Mutations in a minibinder against a mycobacterial DUF4177 protein

The binder covered a surface of the Mycobacterium DUF4177 domain-containing protein formed mostly by beta strands, with exposed aromatic side chains, several small residues and a few charges. The starting design was an 88-residue minibinder. All structures and mutation effects described here came from computation, and none was measured experimentally.

Target sequence: MNNPSPGPGWWLASDGKWYPQQWEYTWDYREGDTAMDEMKLRADELGRLGWEMVGLDADHRGAFSVACFFKRPIAP

Starting binder sequence: LSKEDREFLAVVRKALDEAAPDPDDDPKIVAVRQATRDKIAIVASKYLLKVQKAGELSPKQKAAFDAELDAIMNEAAKEIAELKKALQ

Here is the predicted structure of the unmutated complex.
């Protein structure tokens, strides 16, 4: 019986059905002279927990600030 | 978190939930929904920065945020409708 993958980001469950990868999202915000360095360290920490960066924005007016959104797969 | 932070994040979570893929959808529709959630996250980063910096969004900023989210969701809905038509 032929049951090929629908494509990348799909996983085969023990019931023989393909399921798409589900994702969860989180975020962080840093401010000040070291904000970018702090965000890099945070992104590295989150990366070790399976998170990848999907959005980043920064503002140089006044105190430097950066905000990020991250996503990671939800384990089946 | 402040009340304003929680209200902002509730809007983001609602949008992410509305865009969430259904495991029973066609893989192409699932892909559109995943891309849509990523776009929501990108726009949310822009407005998270504004909330954190100012303590809240102004009424004009809230309207702009809602408009950007609506545009993202409308684009996805059109693409999904086209895919469903092609899949008949």
């Amino acid at each position: 019986m032929n049951n090929p993958s629908p494509g990348p980001g799909w996983w085969l469950a023990s019931d023989g059905k393909w399921y798409p990868q589900q994702w969860e999202y989180t975020w962080d915000y840093r401010e000040g002279d070291t904000a970018m360095d702090e965000m890099k360290l945070r992104a590295d920490e989150l990366g070790r927990l399976g998170w990848e960066m999907v959005g980043l924005d920064a503002d140089h007016r006044g105190a430097f600030s950066v905000a990020c959104f991250f996503k990671r797969p939800i384990a089946p | 978190l402040s009340k304003e932070d929680r209200e902002f994040l509730a809007v983001v979570r609602k949008a992410l939930d509305e865009a969430a893929p259904d495991p029973d959808d066609d893989p192409k529709i699932v892909a559109v929904r995943q891309a849509t959630r990523d776009k929501i996250a990108i726009v949310a980063s822009k407005y998270l920065l504004k909330v954190q910096k100012a303590g809240e969004l102004s009424p004009k900023q809230k309207a702009a945020f809602d408009a950007e989210l609506d545009a993202i969701m409308n684009e996805a809905a059109k693409e999904i409708a086209e895919l469903k038509k092609a899949l008949q």

The binder's second helix made most of the contacts, running from target W10 and P20, across Y25, V54 and F69, to W27, Y29 and D59. The first helix and the connecting loop lay alongside it. Each design was compared with the reference, meaning the best design up to that point, initially the starting sequence.

With R13N/L16W in the first helix, the modelled interface deteriorated sharply. Binder L16 had rested against target Y25, whereas R13 had no consistent partner, and the mutant could not be placed reliably on the target. Tryptophan may have been too bulky, or asparagine may have destabilized the helix, but the effects were not separated.

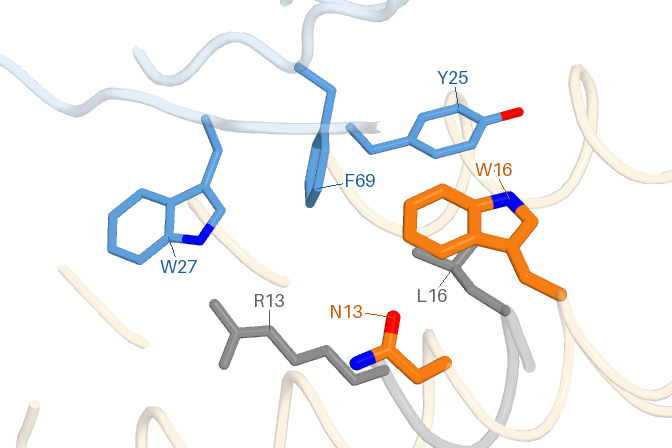
Binder mutations R13N/L16W near target Y25, W27 and F69, with old side chains in gray, new ones in orange and target residues in blue. Throughout, dashed lines are the polar contacts of just the one model drawn; some don't hold up in repeat predictions, and the text doesn't count them.

With Q34H/S45A in the second helix, the modelled interface improved, and this design became the reference. Binder Q34 had hydrogen-bonded to the backbone of target Q21 and leaned on W23, while H34 only grazed target G9, Q21 and W23. Binder A45 stayed against target G55 and L56, without serine's hydrogen bonds to the G55 and F69 backbone. Elsewhere, binder P21 reached target P20, binder D38 lost its hydrogen bond to target Y25, and binder A41 left target F69. These contacts did not readily explain the gain. Alanine's preference for helices may have helped, though neither mutation could be credited alone.

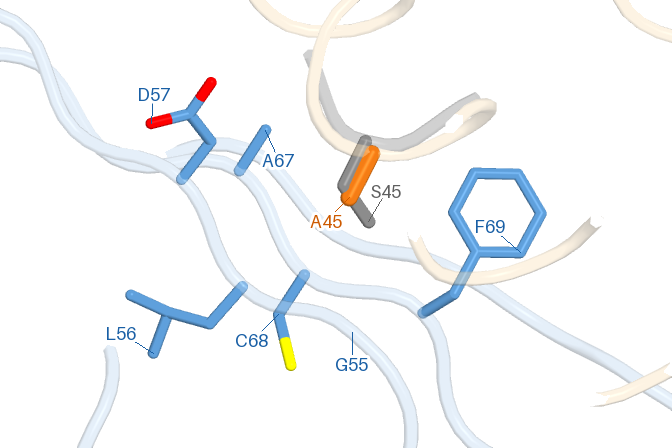
Binder mutation S45A with target G55, L56, D57 and F69.

H34N made the modelled interaction weaker. Histidine had brushed target G9, Q21 and W23, and with asparagine no dependable arrangement of the complex emerged. Asparagine has less reach than histidine or the original glutamine, so it may have fallen short of this patch.

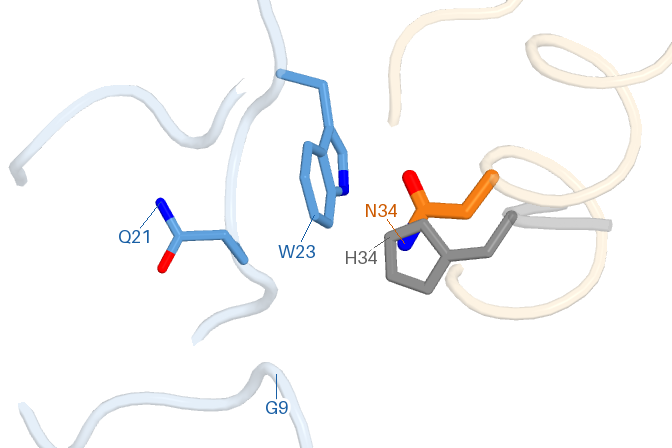
Binder mutation H34N with target G9, Q21 and W23.

Q52M, late in the second helix, made the modelled interaction much stronger. Glutamine had touched only target Y29, whereas methionine lay against both W27 and Y29. Binder D38 also recovered its hydrogen bond to target Y25, and binder A41 its contact with target F69. A flexible, nonpolar side chain probably suited the aromatic rings better than an amide that is costly to remove from water. Q52M joined Q34H/S45A in the reference.

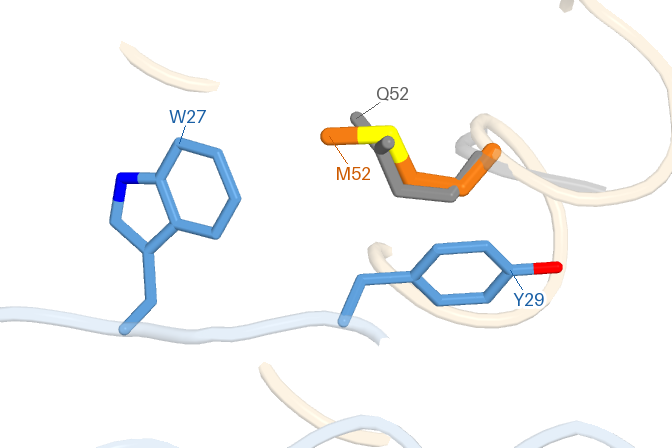
Binder mutation Q52M beside target W27 and Y29.

After L1F at the binder's N terminus, the modelled interface deteriorated greatly. Both leucine and phenylalanine met target W27, but the links from binder D38 to target Y25 and from binder A41 to target F69 disappeared again. The rigid ring may have nudged the binder out of position. The same losses had accompanied an improvement earlier, however, so they did not explain so large a drop.

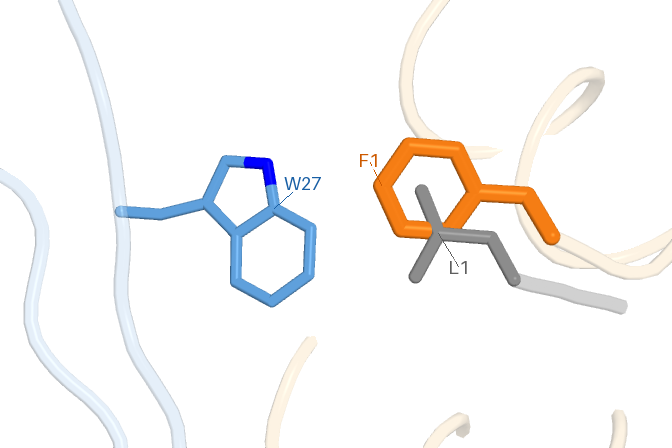
Binder mutation L1F next to target W27.

P23M/L48F left the modelled interaction much weaker. In the binder's loop, P23 had touched target Y19, and methionine found no lasting partner. In the second helix, L48 had sat among target W27, A67 and F69, but F48 met target M36, M39, K40, M53 and L56 as the binder shifted. Binder L1, D38 and A41 lost their respective links to target W27, Y25 and F69. Phenylalanine may not have fitted the space leucine occupied, although the loop mutation could also have contributed.

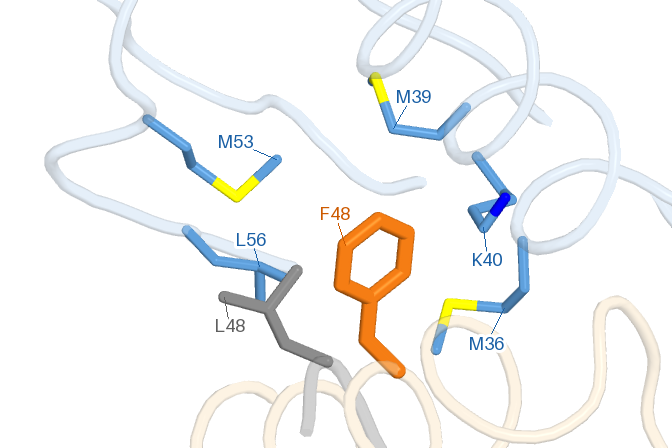
Binder mutation L48F with target M36, M39, K40, M53 and L56, the old binder superimposed on the new placement.

When A41L was introduced midway along the second helix, the modelled interface improved. Leucine contacted the same target residues as alanine, Y25, V54 and F69, and presumably filled this hydrophobic patch more completely. Binder L9 now reached target F69, binder P23 reached target P20, and binder H34 hydrogen-bonded to the backbone of target G9. In exchange, target Y25 lost its packing with binder R37 and its hydrogen bond with binder D38. The reference now carried Q34H/A41L/S45A/Q52M.

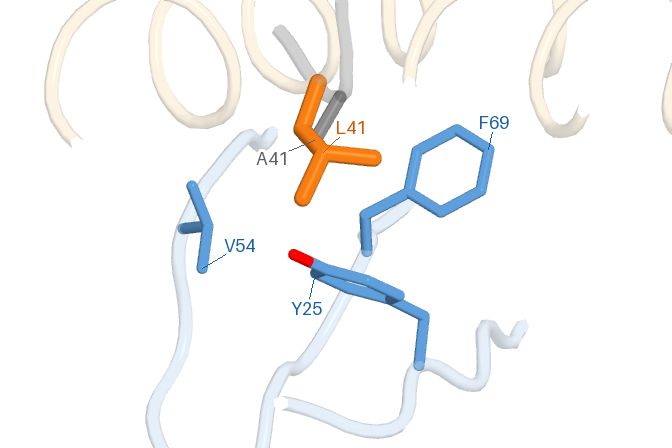
Binder mutation A41L among target Y25, V54 and F69.

V30I/K53M, at opposite ends of the second helix's contact face, weakened the modelled interaction greatly. Binder V30 had nestled against target W10 and P20. Binder K53 had formed a salt bridge with target D59 and hydrogen bonds to S65 and the backbone of R61 and A63. The mutant had no trustworthy placement. Methionine cannot replace lysine's charged amino group, which offered a likely explanation, but crowding by isoleucine was not excluded.

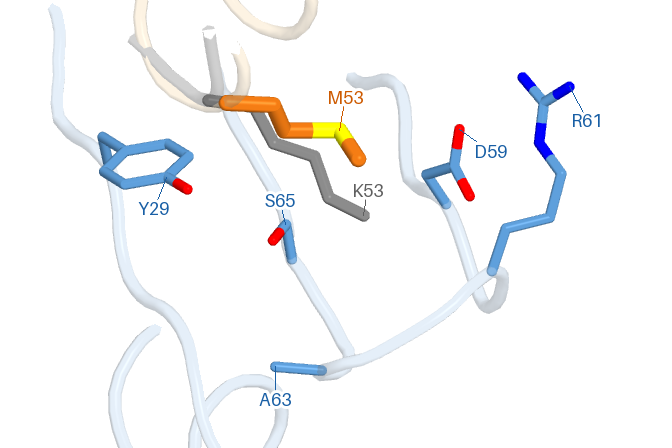
Binder mutation K53M with target Y29, D59, R61, A63 and S65.

For A45L/L49K, the modelled interface deteriorated severely. Binder A45 had lain close to target G55 and L56, and binder L49 had spread across target Y29, D57 to D59 and S65 to A67. How the mutant sat on the target was uncertain. Leucine may have been too large where the helix approached the strand, or lysine may have put a charge in a covered site, even with target aspartates nearby.

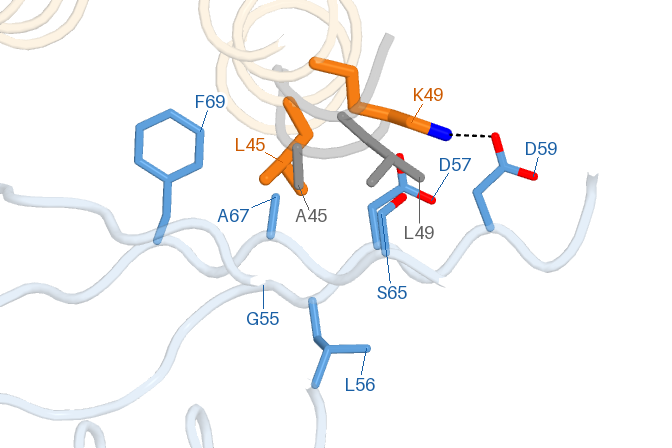
Binder mutations A45L/L49K with target G55, L56, D57, D59, S65, A67 and F69.

The P23W/M52F design had a weaker modelled interaction. Tryptophan in the binder's loop only skimmed target Y19 and P20, where proline had been well seated. Binder F52 kept methionine's partners, target W27 and Y29, and binder R37 gained packing and a hydrogen bond with target Y25. The looser loop contact pointed toward P23W as the cause, but the effect of phenylalanine alone remained unknown.

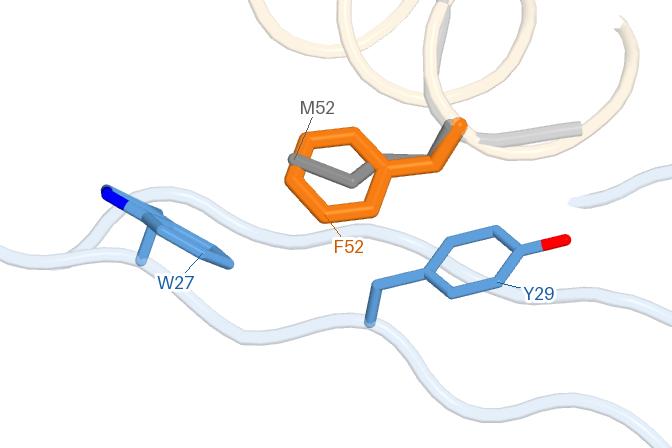
Binder mutation M52F beside target W27 and Y29.

L49F on its own made the modelled interaction far weaker. Phenylalanine retained target Y29 and D57 to D59 but lost leucine's contacts with S65, V66 and A67. Binder K53 also lost its hydrogen bond to target S65. The flat ring apparently could not settle across the neighboring strands as branched leucine did, suggesting that shape mattered here as well as hydrophobicity.

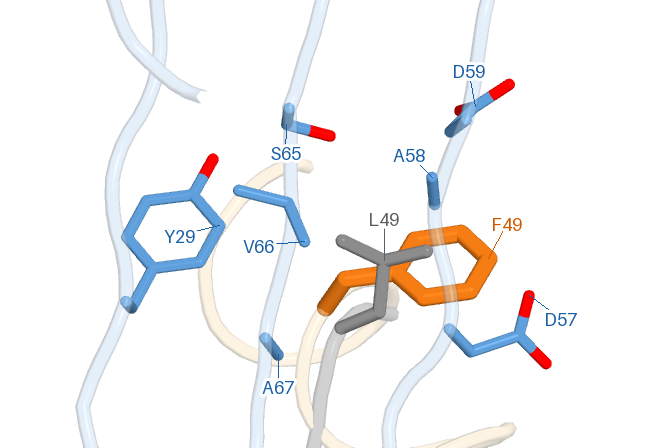
Binder mutation L49F with target Y29, D57 to D59 and S65 to A67.

With D25L in the binder's connecting loop, the modelled interface deteriorated. Aspartate and leucine each made only marginal contact with target W10, so the contacts did not explain the result. Aspartate often stabilizes turns and is comfortable in water, and it may have served the loop itself.

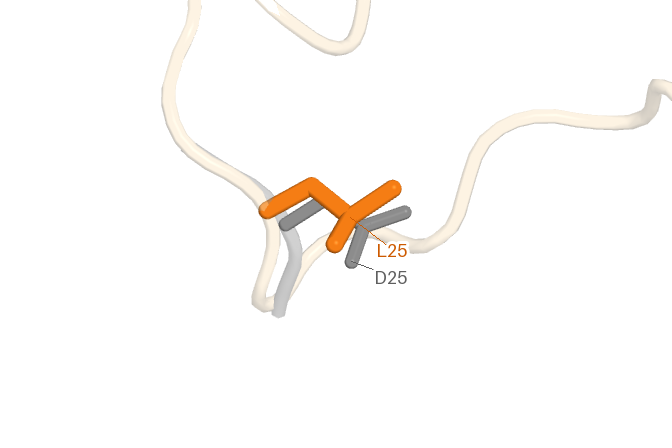
Binder mutation D25L, with no target residue near enough to be drawn.

L41E caused a large deterioration of the modelled interface. Leucine had covered target Y25, V54 and F69, and with glutamate no reliable binding geometry was found. Because this patch had accepted alanine and preferred leucine, the probable cost was burying a carboxylate against nonpolar surfaces.

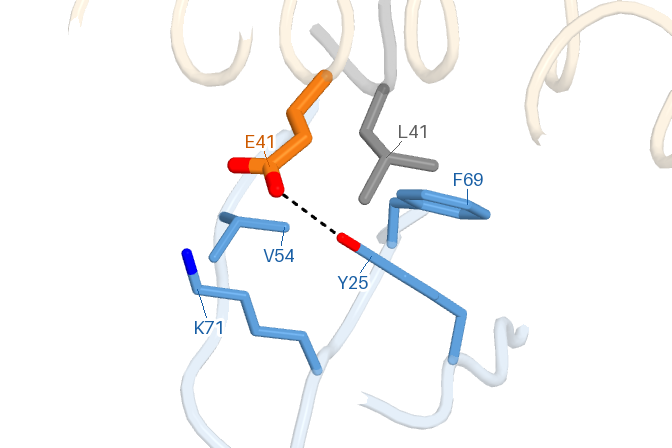
Binder mutation L41E among target Y25, V54, F69 and K71.

In the L48M/L49F design, the modelled interaction got much weaker. Binder M48 preserved leucine's contacts with target W27, A67 and F69. Binder F49 again lost target S65 to A67, and the hydrogen bond from binder K53 to target S65 broke again. L49F alone had produced the same pattern and seemed sufficient to account for it. Methionine offered no rescue, and its own effect was unresolved.

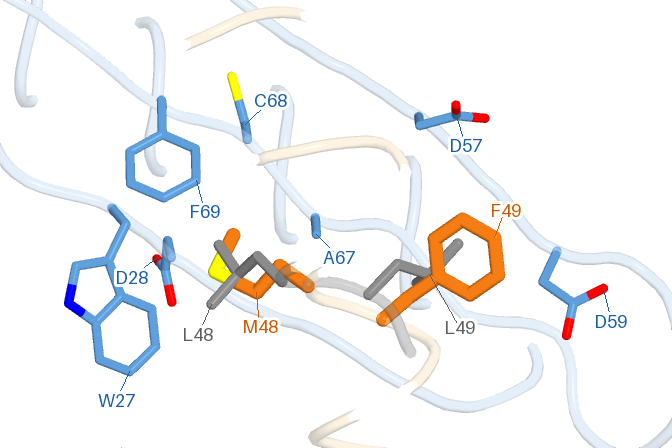
Binder mutations L48M/L49F with target W27, D57, D59, A67 and F69.

Following L48D, the modelled interface deteriorated drastically. Leucine had fitted against target W27, A67 and F69, whereas the aspartate design could not be positioned with any certainty. A short, charged side chain would be expected to cover these residues poorly and to lose water without gaining a polar partner.

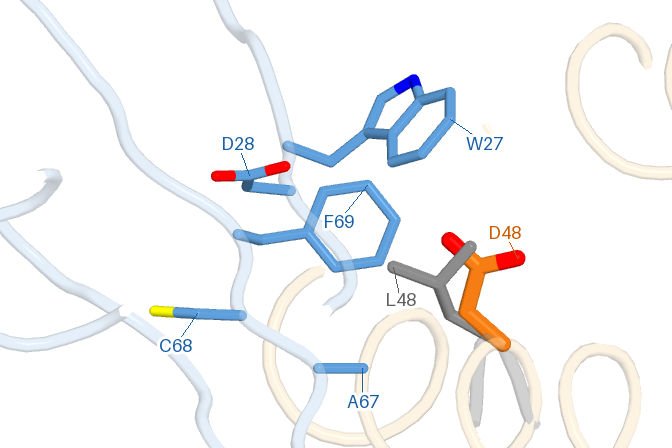
Binder mutation L48D with target W27, D28, A67, C68 and F69, the mutant superimposed on the earlier design's placement.

P23Q weakened the modelled interaction. Proline had contacted target Y19 and P20, and glutamine kept only Y19. Methionine and tryptophan had also lost or loosened contact here, but this design isolated the position. Proline's ring probably both fitted the target and restrained the binder's loop.

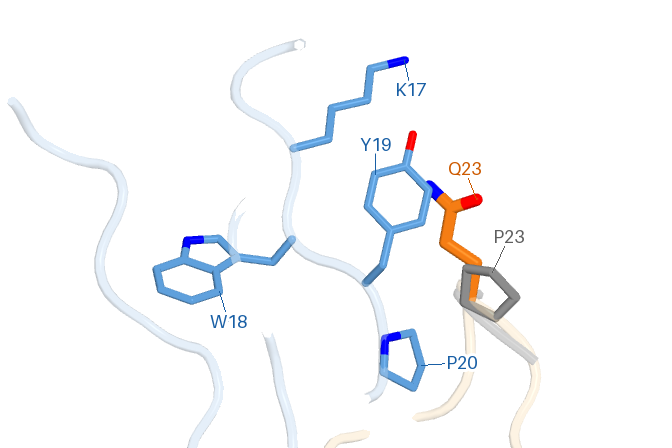
Binder mutation P23Q near target K17, W18, Y19 and P20.

With D22V/D38Q, the modelled interaction became far weaker. Binder D22 in the loop had just brushed target P20, while D38 in the second helix had rested on target V54 and formed a salt bridge with K71. The mutant gave no well-defined complex. Losing the charge pair was a plausible cause, though valine might also have disturbed the loop.

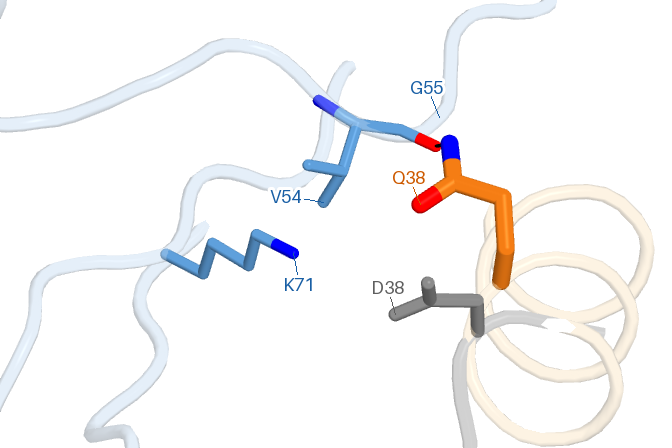
Binder mutation D38Q with target V54, G55 and K71.

L41Q made the modelled interface deteriorate steeply. In place of leucine's fit against target Y25, V54 and F69, there was no convincing placement of the binder. Neutral glutamine thus fared much as glutamate had, suggesting that this patch disfavored polar groups whether or not they were charged.

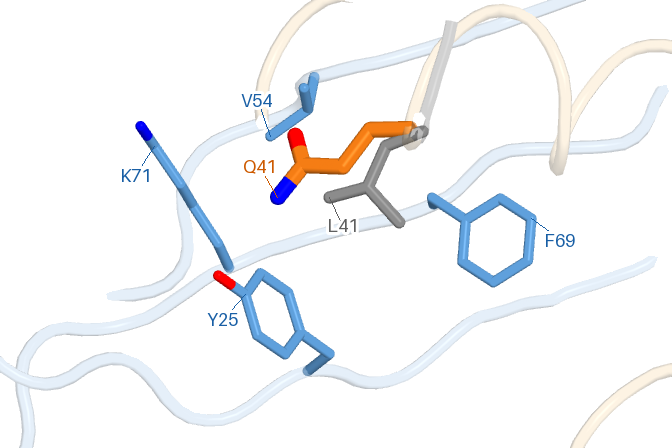
Binder mutation L41Q with target Y25, V54, F69 and K71, the mutant superimposed on the earlier design's placement.

The best design overall carried Q34H/A41L/S45A/Q52M. Its modelled interaction was much stronger than that of the starting design, and its interface was predicted with confidence.

Final binder sequence: LSKEDREFLAVVRKALDEAAPDPDDDPKIVAVRHATRDKILIVAAKYLLKVMKAGELSPKQKAAFDAELDAIMNEAAKEIAELKKALQ

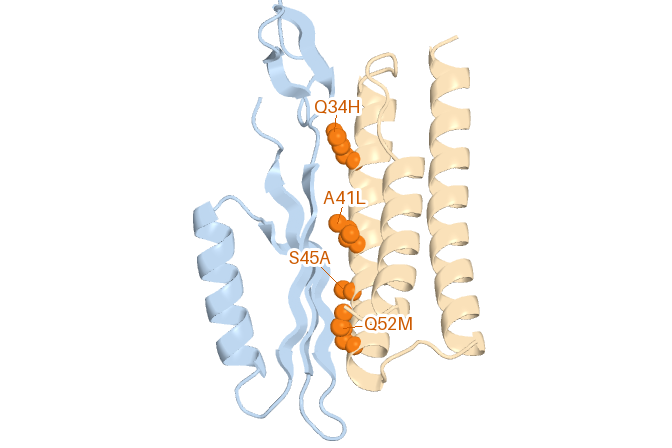
The whole final complex, with the target in pale blue, the binder in pale orange and the Q34H/A41L/S45A/Q52M side chains as orange spheres.

The predictions favored a helix that laid nonpolar, nonaromatic side chains across the target's strands: binder L41 on target Y25, V54 and F69, L48 on target W27, A67 and F69, L49 across the target strands carrying D57 and A67, and M52 on target W27 and Y29. They also favored proline at binder position 23, against target Y19 and P20, aspartate at 25, and histidine over asparagine at 34. With less certainty, since the evidence came from paired mutations, they favored a small residue at binder position 45 and salt bridges from binder D38 to target K71 and from binder K53 to target D59. The clearest things to avoid in the binder were polar side chains at 41, a negative charge at 48, and phenylalanine at 1 or 49. Added bulk at 16, 30, 45 or 48 and lysine at 49 were also suspect, though none was tested alone.